Target, an AMP-binding protein from Lactobacillaceae: MQLRYVRSASFSLPEERWHAFEQMFGIPVIEGYGMTEAASLITLNPFNHPKIGSVGIPVATEVQLMVDGKLTNESGMTGEIALKGDHVITSYLDPAPHAFADKWLLTGDVGRFDTEGYLYIIGRVKEMINRGGEKVSPYAIESIISVLPFIEEVIAVGLPHDLYGEEVALAIISRDKETPHIKLKNQIENYATQNLSKPERPTKIFFVHDVPRNPTGKVKRFELVKQLLQQS

Starting design, a 76-residue minibinder: PRFIIIYLRRFLDGFGRRKLDDFLDRLEDLLREAKARGMSPEETAEALQALAREFNREMADNDSIEIEVRLEDDPQ

A model of the two together, with the target as the first chain:
Amino acid sequence: MQLRYVRSASFSLPEERWHAFEQMFGIPVIEGYGMTEAASLITLNPFNHPKIGSVGIPVATEVQLMVDGKLTNESGMTGEIALKGDHVITSYLDPAPHAFADKWLLTGDVGRFDTEGYLYIIGRVKEMINRGGEKVSPYAIESIISVLPFIEEVIAVGLPHDLYGEEVALAIISRDKETPHIKLKNQIENYATQNLSKPERPTKIFFVHDVPRNPTGKVKRFELVKQLLQQS
Amino acid sequence: PRFIIIYLRRFLDGFGRRKLDDFLDRLEDLLREAKARGMSPEETAEALQALAREFNREMADNDSIEIEVRLEDDPQ
């Protein structure tokens, strides 16, 4: 079996399985990006030139990135994805889960365009870790670290830091109940050094029994931060 | 000819990965049954759409991933 894509922080093991599935049954899986406020599809990979890890090219909606208070579609810039188009809402009645900038809907998702205009989703605005001015995606960190076999669950959050503003911290639920945590911590640190960029590397690692969740099971990251600060 | 296309709306959230694996298992089983029974492309697409709707309901986090299945003429 050969891998058909370059591994990136935005990929997961199911992506490899999707590619194997397409080969087996000949049913194409075309990745796109959508939300209800924009009448379903915002971007879509072209059938004849899809890019692994991308959500494709704008279809019927104008897409730009909010970077330092200005909208741009310049490649290599990272910013909040903003939408405008005939099928995009321009206001909410009440409540307002998303913000607007001069009729552009701010999605709450962070993205980047490549040189061919393909969009990559990096993370969510509210969950990005701001480490020394660098925006770090907790999902990218979690995707890399979660491959370690003793990890039942890993949650990456930003903790307050005097110098950097925030530092990267991991909360680990371990499947391994017998190995001392110091040894597991060393394995995580070694793996992080080899597979994460310097701003992404955790500076604190907490082993926890459980994490706070909402009723649907989604982790409440702000409450987790409070919990971890009480333990330190 | 017509194509069955799977549209994947995804979020950067690891929670849905195990559930996506389960969906792929169920999808594979359904396609093997459809082939064995000689189902038409329309019947197969309808069954896949039903499976996708069930998956979308079963996601614990509505922001994790969403799947839509369509039967289309050549999309390009």

All the structures and binding outcomes below were computed, and none was measured.

## Round 1: K35R

With K35R, predicted affinity declined from that of the starting design, which remained the current lead. Binder Lys35, in the first helix, had no steady target contact, and the arginine variant could not be placed reliably. The contacts did not explain the loss.

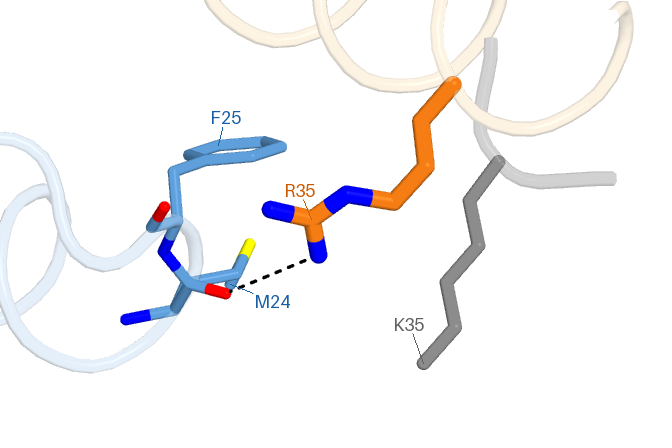
K35R near target Met24 and Phe25, with the old side chain gray, the new one orange and target residues blue. The close-ups each come from a single predicted structure, whose polar contacts are dashed; the text follows the consensus of the predictions, so the two can differ.

## Round 2: E28D

E28D was predicted to be unfavorable for binding. Glu28, on the same helix, had rested against target Phe25, while aspartate left the binding mode uncertain. Being one methylene shorter, it may have offered the ring too little nonpolar surface.

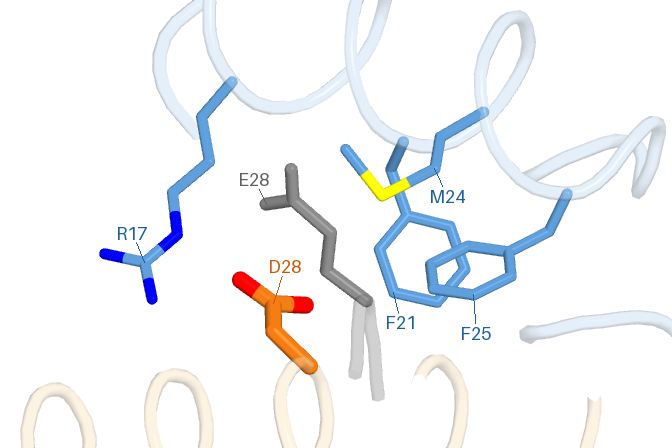
E28D with target Phe21, Met24 and Phe25.

## Round 3: L31F

Modelled binding after L31F was worse than the current lead's. The helix's Leu31 had nestled against target Phe21, Phe25 and Ile27, and phenylalanine gave no dependable complex. The patch was hydrophobic, but a rigid ring was perhaps the wrong shape for it.

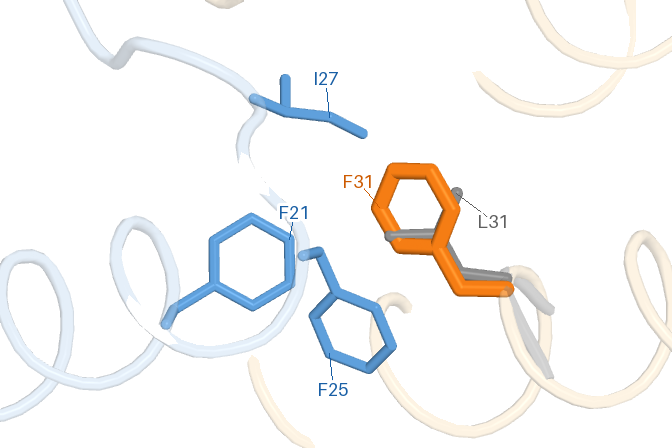
L31F laid onto the earlier design's pose, with target Phe21, Phe25 and Ile27.

## Round 4: E28H

E28H lowered the predicted affinity. Histidine, like aspartate, yielded no trustworthy pose. Both results suggested that target Phe25 suited glutamate's longer, flexible stem.

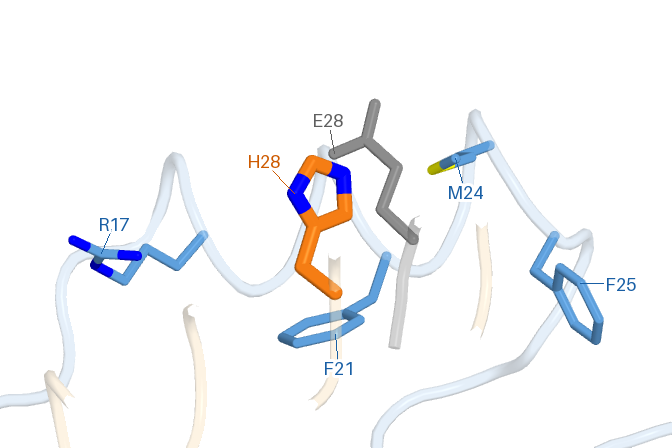
E28H beside target Phe21, Met24 and Phe25.

## Round 5: L24F

L24F was predicted to favor binding and became the current lead. Leu24, in the first helix, had touched target Arg17 and Trp18. Phenylalanine kept both and reached Phe21 and Val29, probably filling this largely nonpolar surface better.

The pose also moved. Binder Phe15 met target Gly217, while binder Arg17 left target Ser12 and binder Asp21 lost its salt bridge to target Arg17.

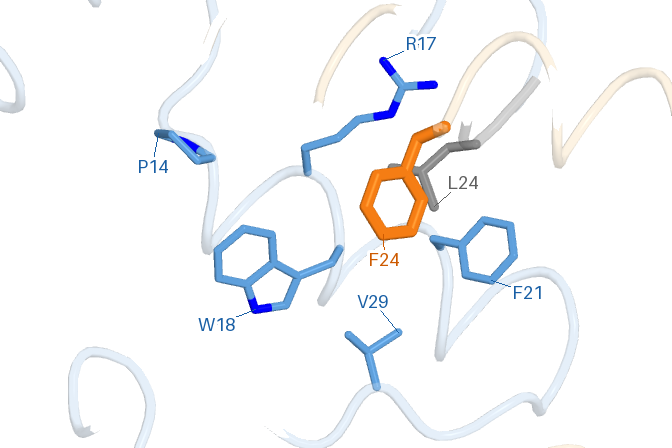
L24F among target Arg17, Trp18, Phe21 and Val29.

## Round 6: F15V

Computed binding after F15V was far worse than the current lead's. Phe15, near the start of the first helix, had lain against target Gly217, and the valine variant had no reliable placement. Glycine leaves backbone exposed for a flat ring to cover, which a short, branched side chain probably could not do.

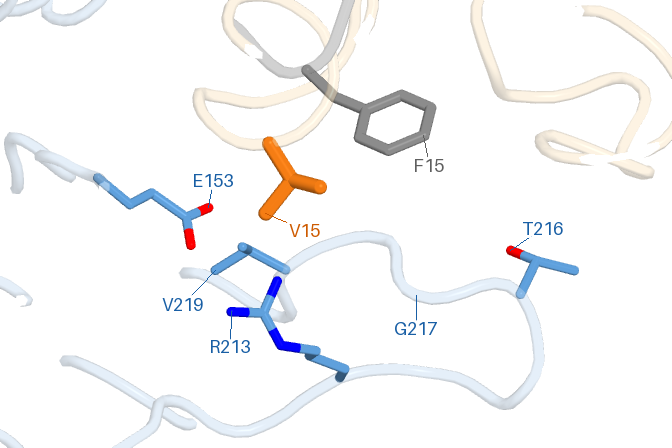
F15V by target Thr216, Gly217 and Val219.

## Round 7: G14S and D25E

G14S with D25E raised the predicted affinity, and both were carried forward. In the first helix, Gly14 had grazed target Glu142, whereas serine grazed Tyr139. Asp25 had formed a salt bridge with target Arg17, which glutamate only brushed.

Binder Asp21 traded its hydrogen bond to that arginine's backbone for a salt bridge. Binder Tyr7 gained contact with target Trp18, and binder Arg9 hydrogen-bonded to the backbone of target Gly53. These indirect gains may have mattered, but neither mutation could be credited alone.

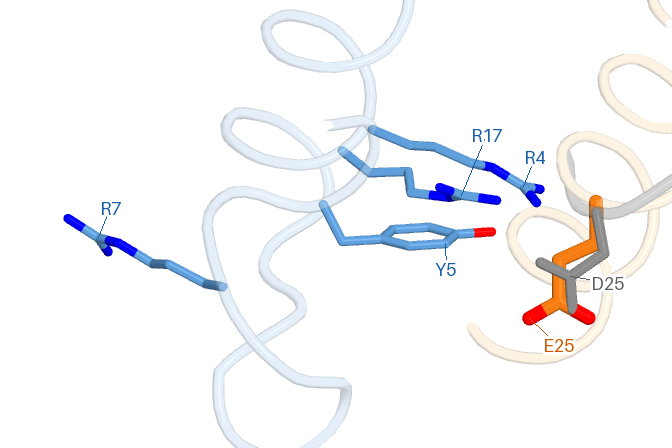
D25E with target Arg7 and Arg17.

## Round 8: E66S

E66S was favorable for predicted binding and joined the current lead. Glu66, in the second strand, had skimmed target Ser40, and serine made no lasting contact. Binder Phe24 picked up contact with target Arg17, as also seen in round 5, but the cause of the improvement was unclear.

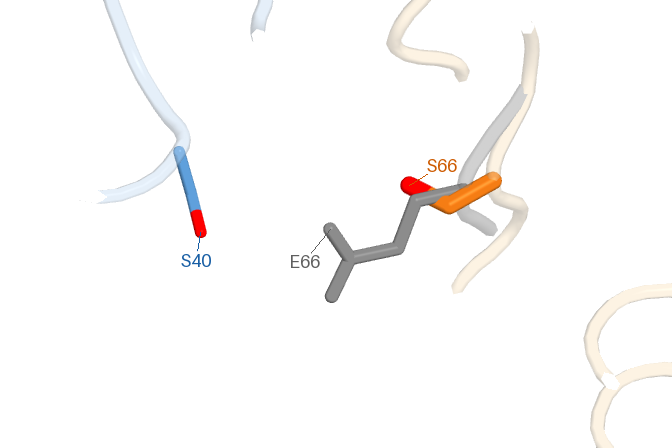
E66S near target Ser40.

## Round 9: R17D

Modelled binding after R17D fell far below the current lead's. Binder Arg17, in the first helix, had only light contact with target Pro14, Glu142, Ser143 and Ser146, yet aspartate left the complex poorly defined. Putting a negative charge near Glu142 plausibly turned attraction into repulsion.

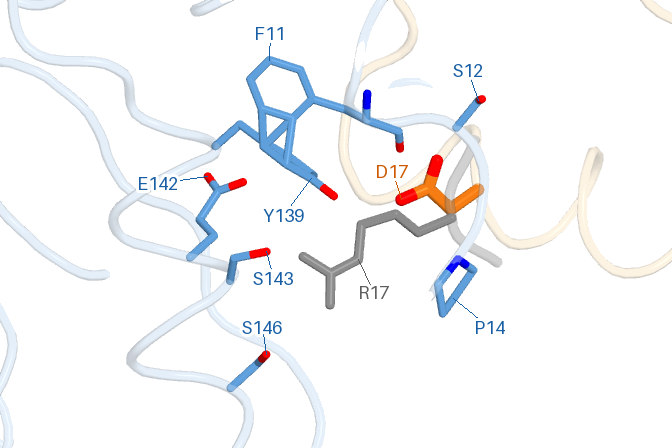
R17D with target Pro14, Glu142, Ser143 and Ser146.

## Round 10: F11R

Predicted affinity declined with F11R. Phe11, in the loop after the first strand, had pressed against target Arg124 and Tyr139. Arginine still touched Arg124 but lost Tyr139 and brought positive charge close to Arg124 and Lys218. A neutral ring likely suited those cationic surroundings better.

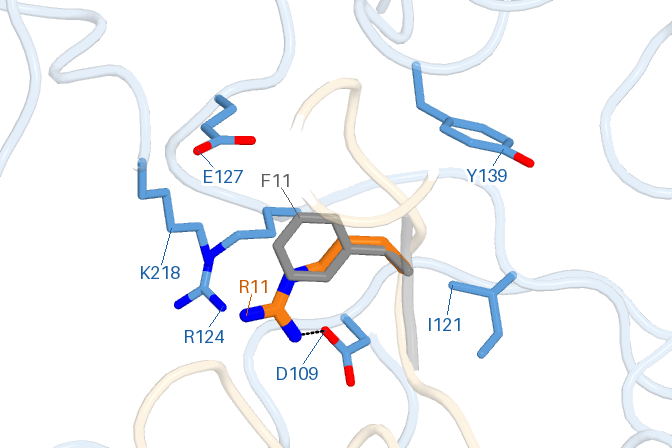
F11R among target Arg124, Tyr139 and Lys218.

## Round 11: F15Y

F15Y was predicted to be strongly unfavorable for binding. By now Phe15 covered target Thr216, Gly217 and Lys218. Tyrosine stayed against Gly217 and hydrogen-bonded to the Thr216 backbone, but the binder shifted.

Binder Asp61 and Gln76 reached target Thr216 and Leu44, respectively, and binder Asp63 escaped the like charge of target Glu37. However, binder Tyr7 left target Trp18 and binder Arg32 left target Phe25. Accommodating the hydroxyl may have cost more than its hydrogen bond returned.

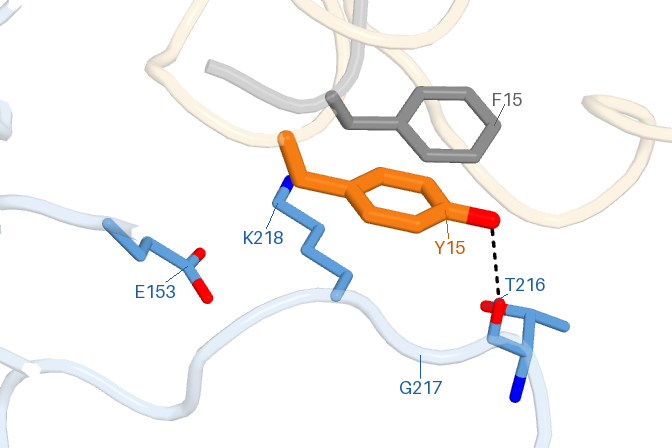
F15Y against target Thr216, Gly217 and Lys218.

## Round 12: I6L and E25Q

Computed binding with I6L and E25Q was worse than the current lead's. In the first strand, Ile6 had brushed target Ile30 and Leu44, while leucine sat more firmly on Ile30 alone. On the helix, glutamine turned Glu25's faint contact with target Arg17 into a hydrogen bond. These closer contacts did not explain the decline, and the two effects could not be separated.

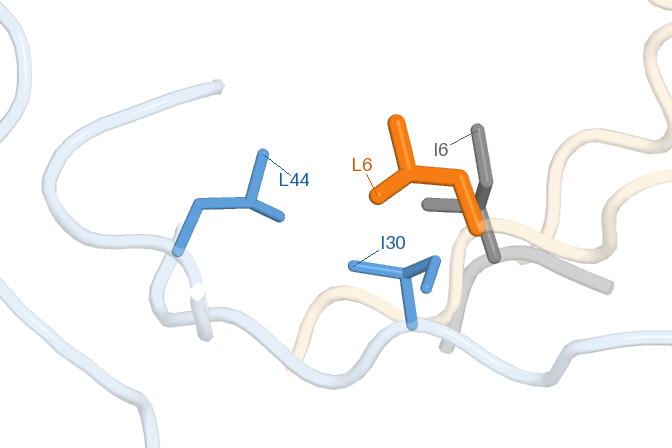
I6L with target Ile30 and Leu44.

## Round 13: L12P and D21M

Predicted affinity dropped sharply with L12P and D21M. Loop residue Leu12 had leaned on target Pro14, whereas proline merely grazed Tyr139. Methionine lost Asp21's salt bridge to target Arg17 and found no stable partner, and binder Arg32 came off target Phe25. The lost packing, the lost charge pair or proline's backbone constraint could each have contributed.

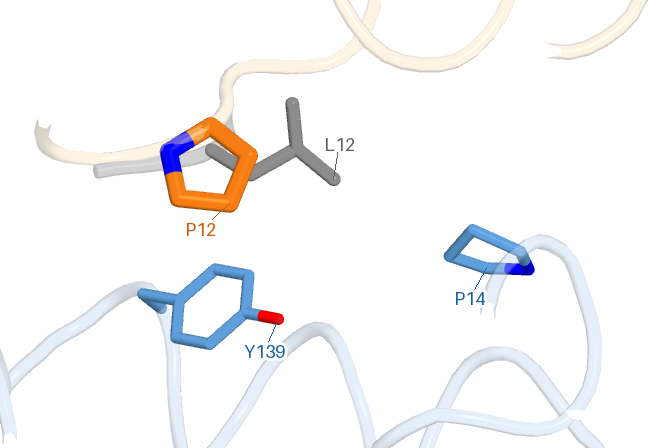
L12P with target Pro14 and Tyr139.

## Round 14: F11R and D61P

F11R with D61P was highly unfavorable for modelled binding. Phe11's contacts with target Arg124 and Tyr139, and Asp61's slight touch on target Thr216, gave way to an unreliable pose. F11R alone had done less harm, so proline probably added damage, perhaps by disturbing the second helix, where it sat.

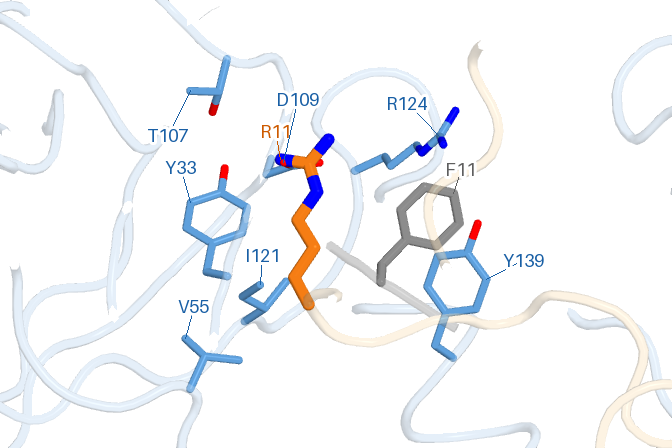
F11R laid onto the earlier design's pose, with target Arg124 and Tyr139.

## Round 15: I5V

Predicted binding after I5V was much worse than the current lead's. Ile5, in the first strand, had contacted target Trp18, Phe21, Ile27 and Val29 and formed backbone hydrogen bonds with Pro28 and Ile30. Valine only skimmed those last two.

As the pose moved, binder Phe3 lost target Ile27, and binder Tyr7 lost target Trp18 and its backbone pairing with Ile30. One methyl group seemed to help hold the strand in place.

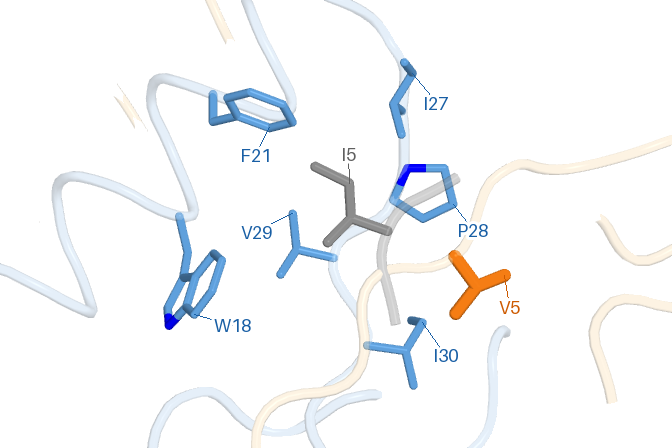
I5V among target Trp18, Phe21, Ile27 and Val29.

## Round 16: D13G

D13G brought a large decline in predicted affinity. Loop residue Asp13 had rested on target Tyr139 and formed a salt bridge with Lys218, while glycine kept just a trace of the Tyr139 contact.

The binder shifted, with its Ile6 meeting target Val29 and pairing with Ile30, and its Leu8 pairing with target Gly32. Binder Phe3 and Ile5 lost target Ile27, and Ile5 also lost Phe21. Removing the charge and loosening the loop apparently let the strand slip by one residue.

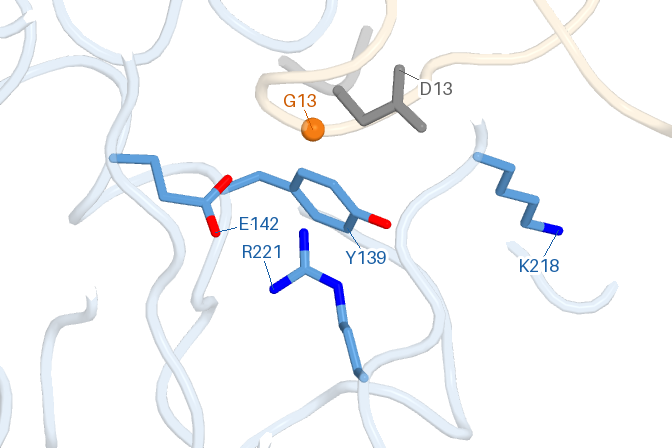
D13G near target Tyr139 and Lys218.

## Round 17: Y7F

Y7F was predicted to be unfavorable for binding. Phenylalanine preserved Tyr7's strand pairing with target Ile30 and Gly32 and its contact with Glu31, but lost Trp18. Binder Arg32 also left target Phe25, though binder Asp63 moved away from the like charge of target Glu37. The hydroxyl may have helped seat the ring against Trp18.

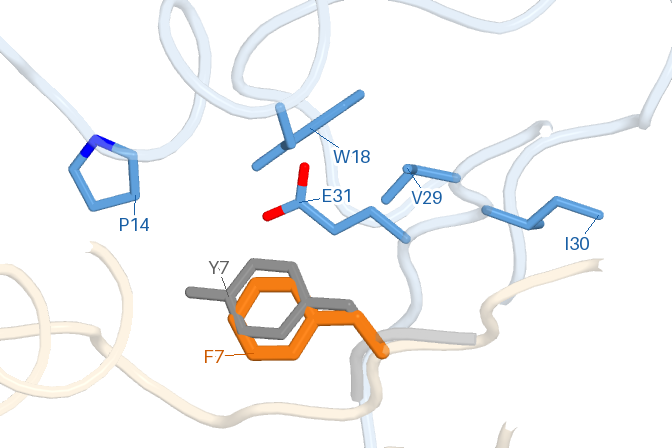
Y7F with target Trp18, Ile30 and Glu31.

## What the predictions favor

The best design was the lead from round 8, carrying G14S, L24F, D25E and E66S. It was predicted to bind far better than the start, with a confidently modelled interface.

Final design: PRFIIIYLRRFLDSFGRRKLDDFFERLEDLLREAKARGMSPEETAEALQALAREFNREMADNDSISIEVRLEDDPQ

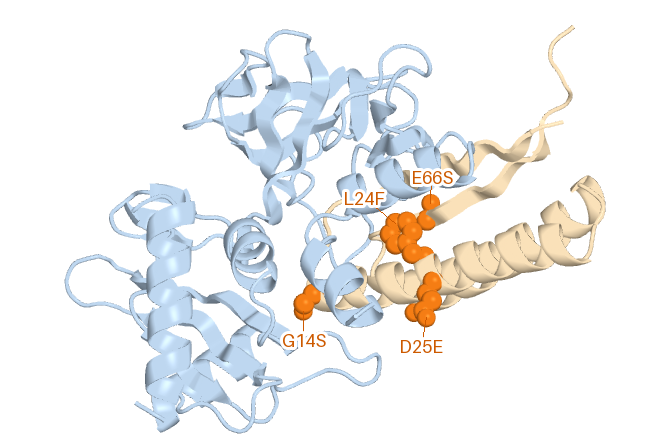
The whole final complex, with the target pale blue, the binder pale orange and side chains that differ from the start as orange spheres.

The predictions favored a binder strand paired with the target backbone from Pro28 to Gly32, with Ile5 and Tyr7 against target Trp18. Beside it, the helix covered target Trp18, Phe21, Phe25 and Ile27, preferring an aromatic ring at binder position 24, leucine at 31 and glutamate's long stem at 28.

Around the binder's loop, they favored phenylalanine at 11 against target Arg124 and Tyr139, aspartate at 13 for target Lys218, and phenylalanine at 15 over target Gly217. The best design also paired binder Arg9, Arg10, Arg18 and Asp21 with target Glu31, Asp109, Glu153 and Arg17, respectively, though none of these salt bridges was tested in isolation.

The changes to avoid were smaller side chains at binder positions 5, 13, 15 and 28, a ring at 31, positive charge at 11 and negative charge at 17. Removing the hydroxyl at 7 or adding one at 15 also hurt predicted binding, and both proline variants fared badly, though each carried a second mutation.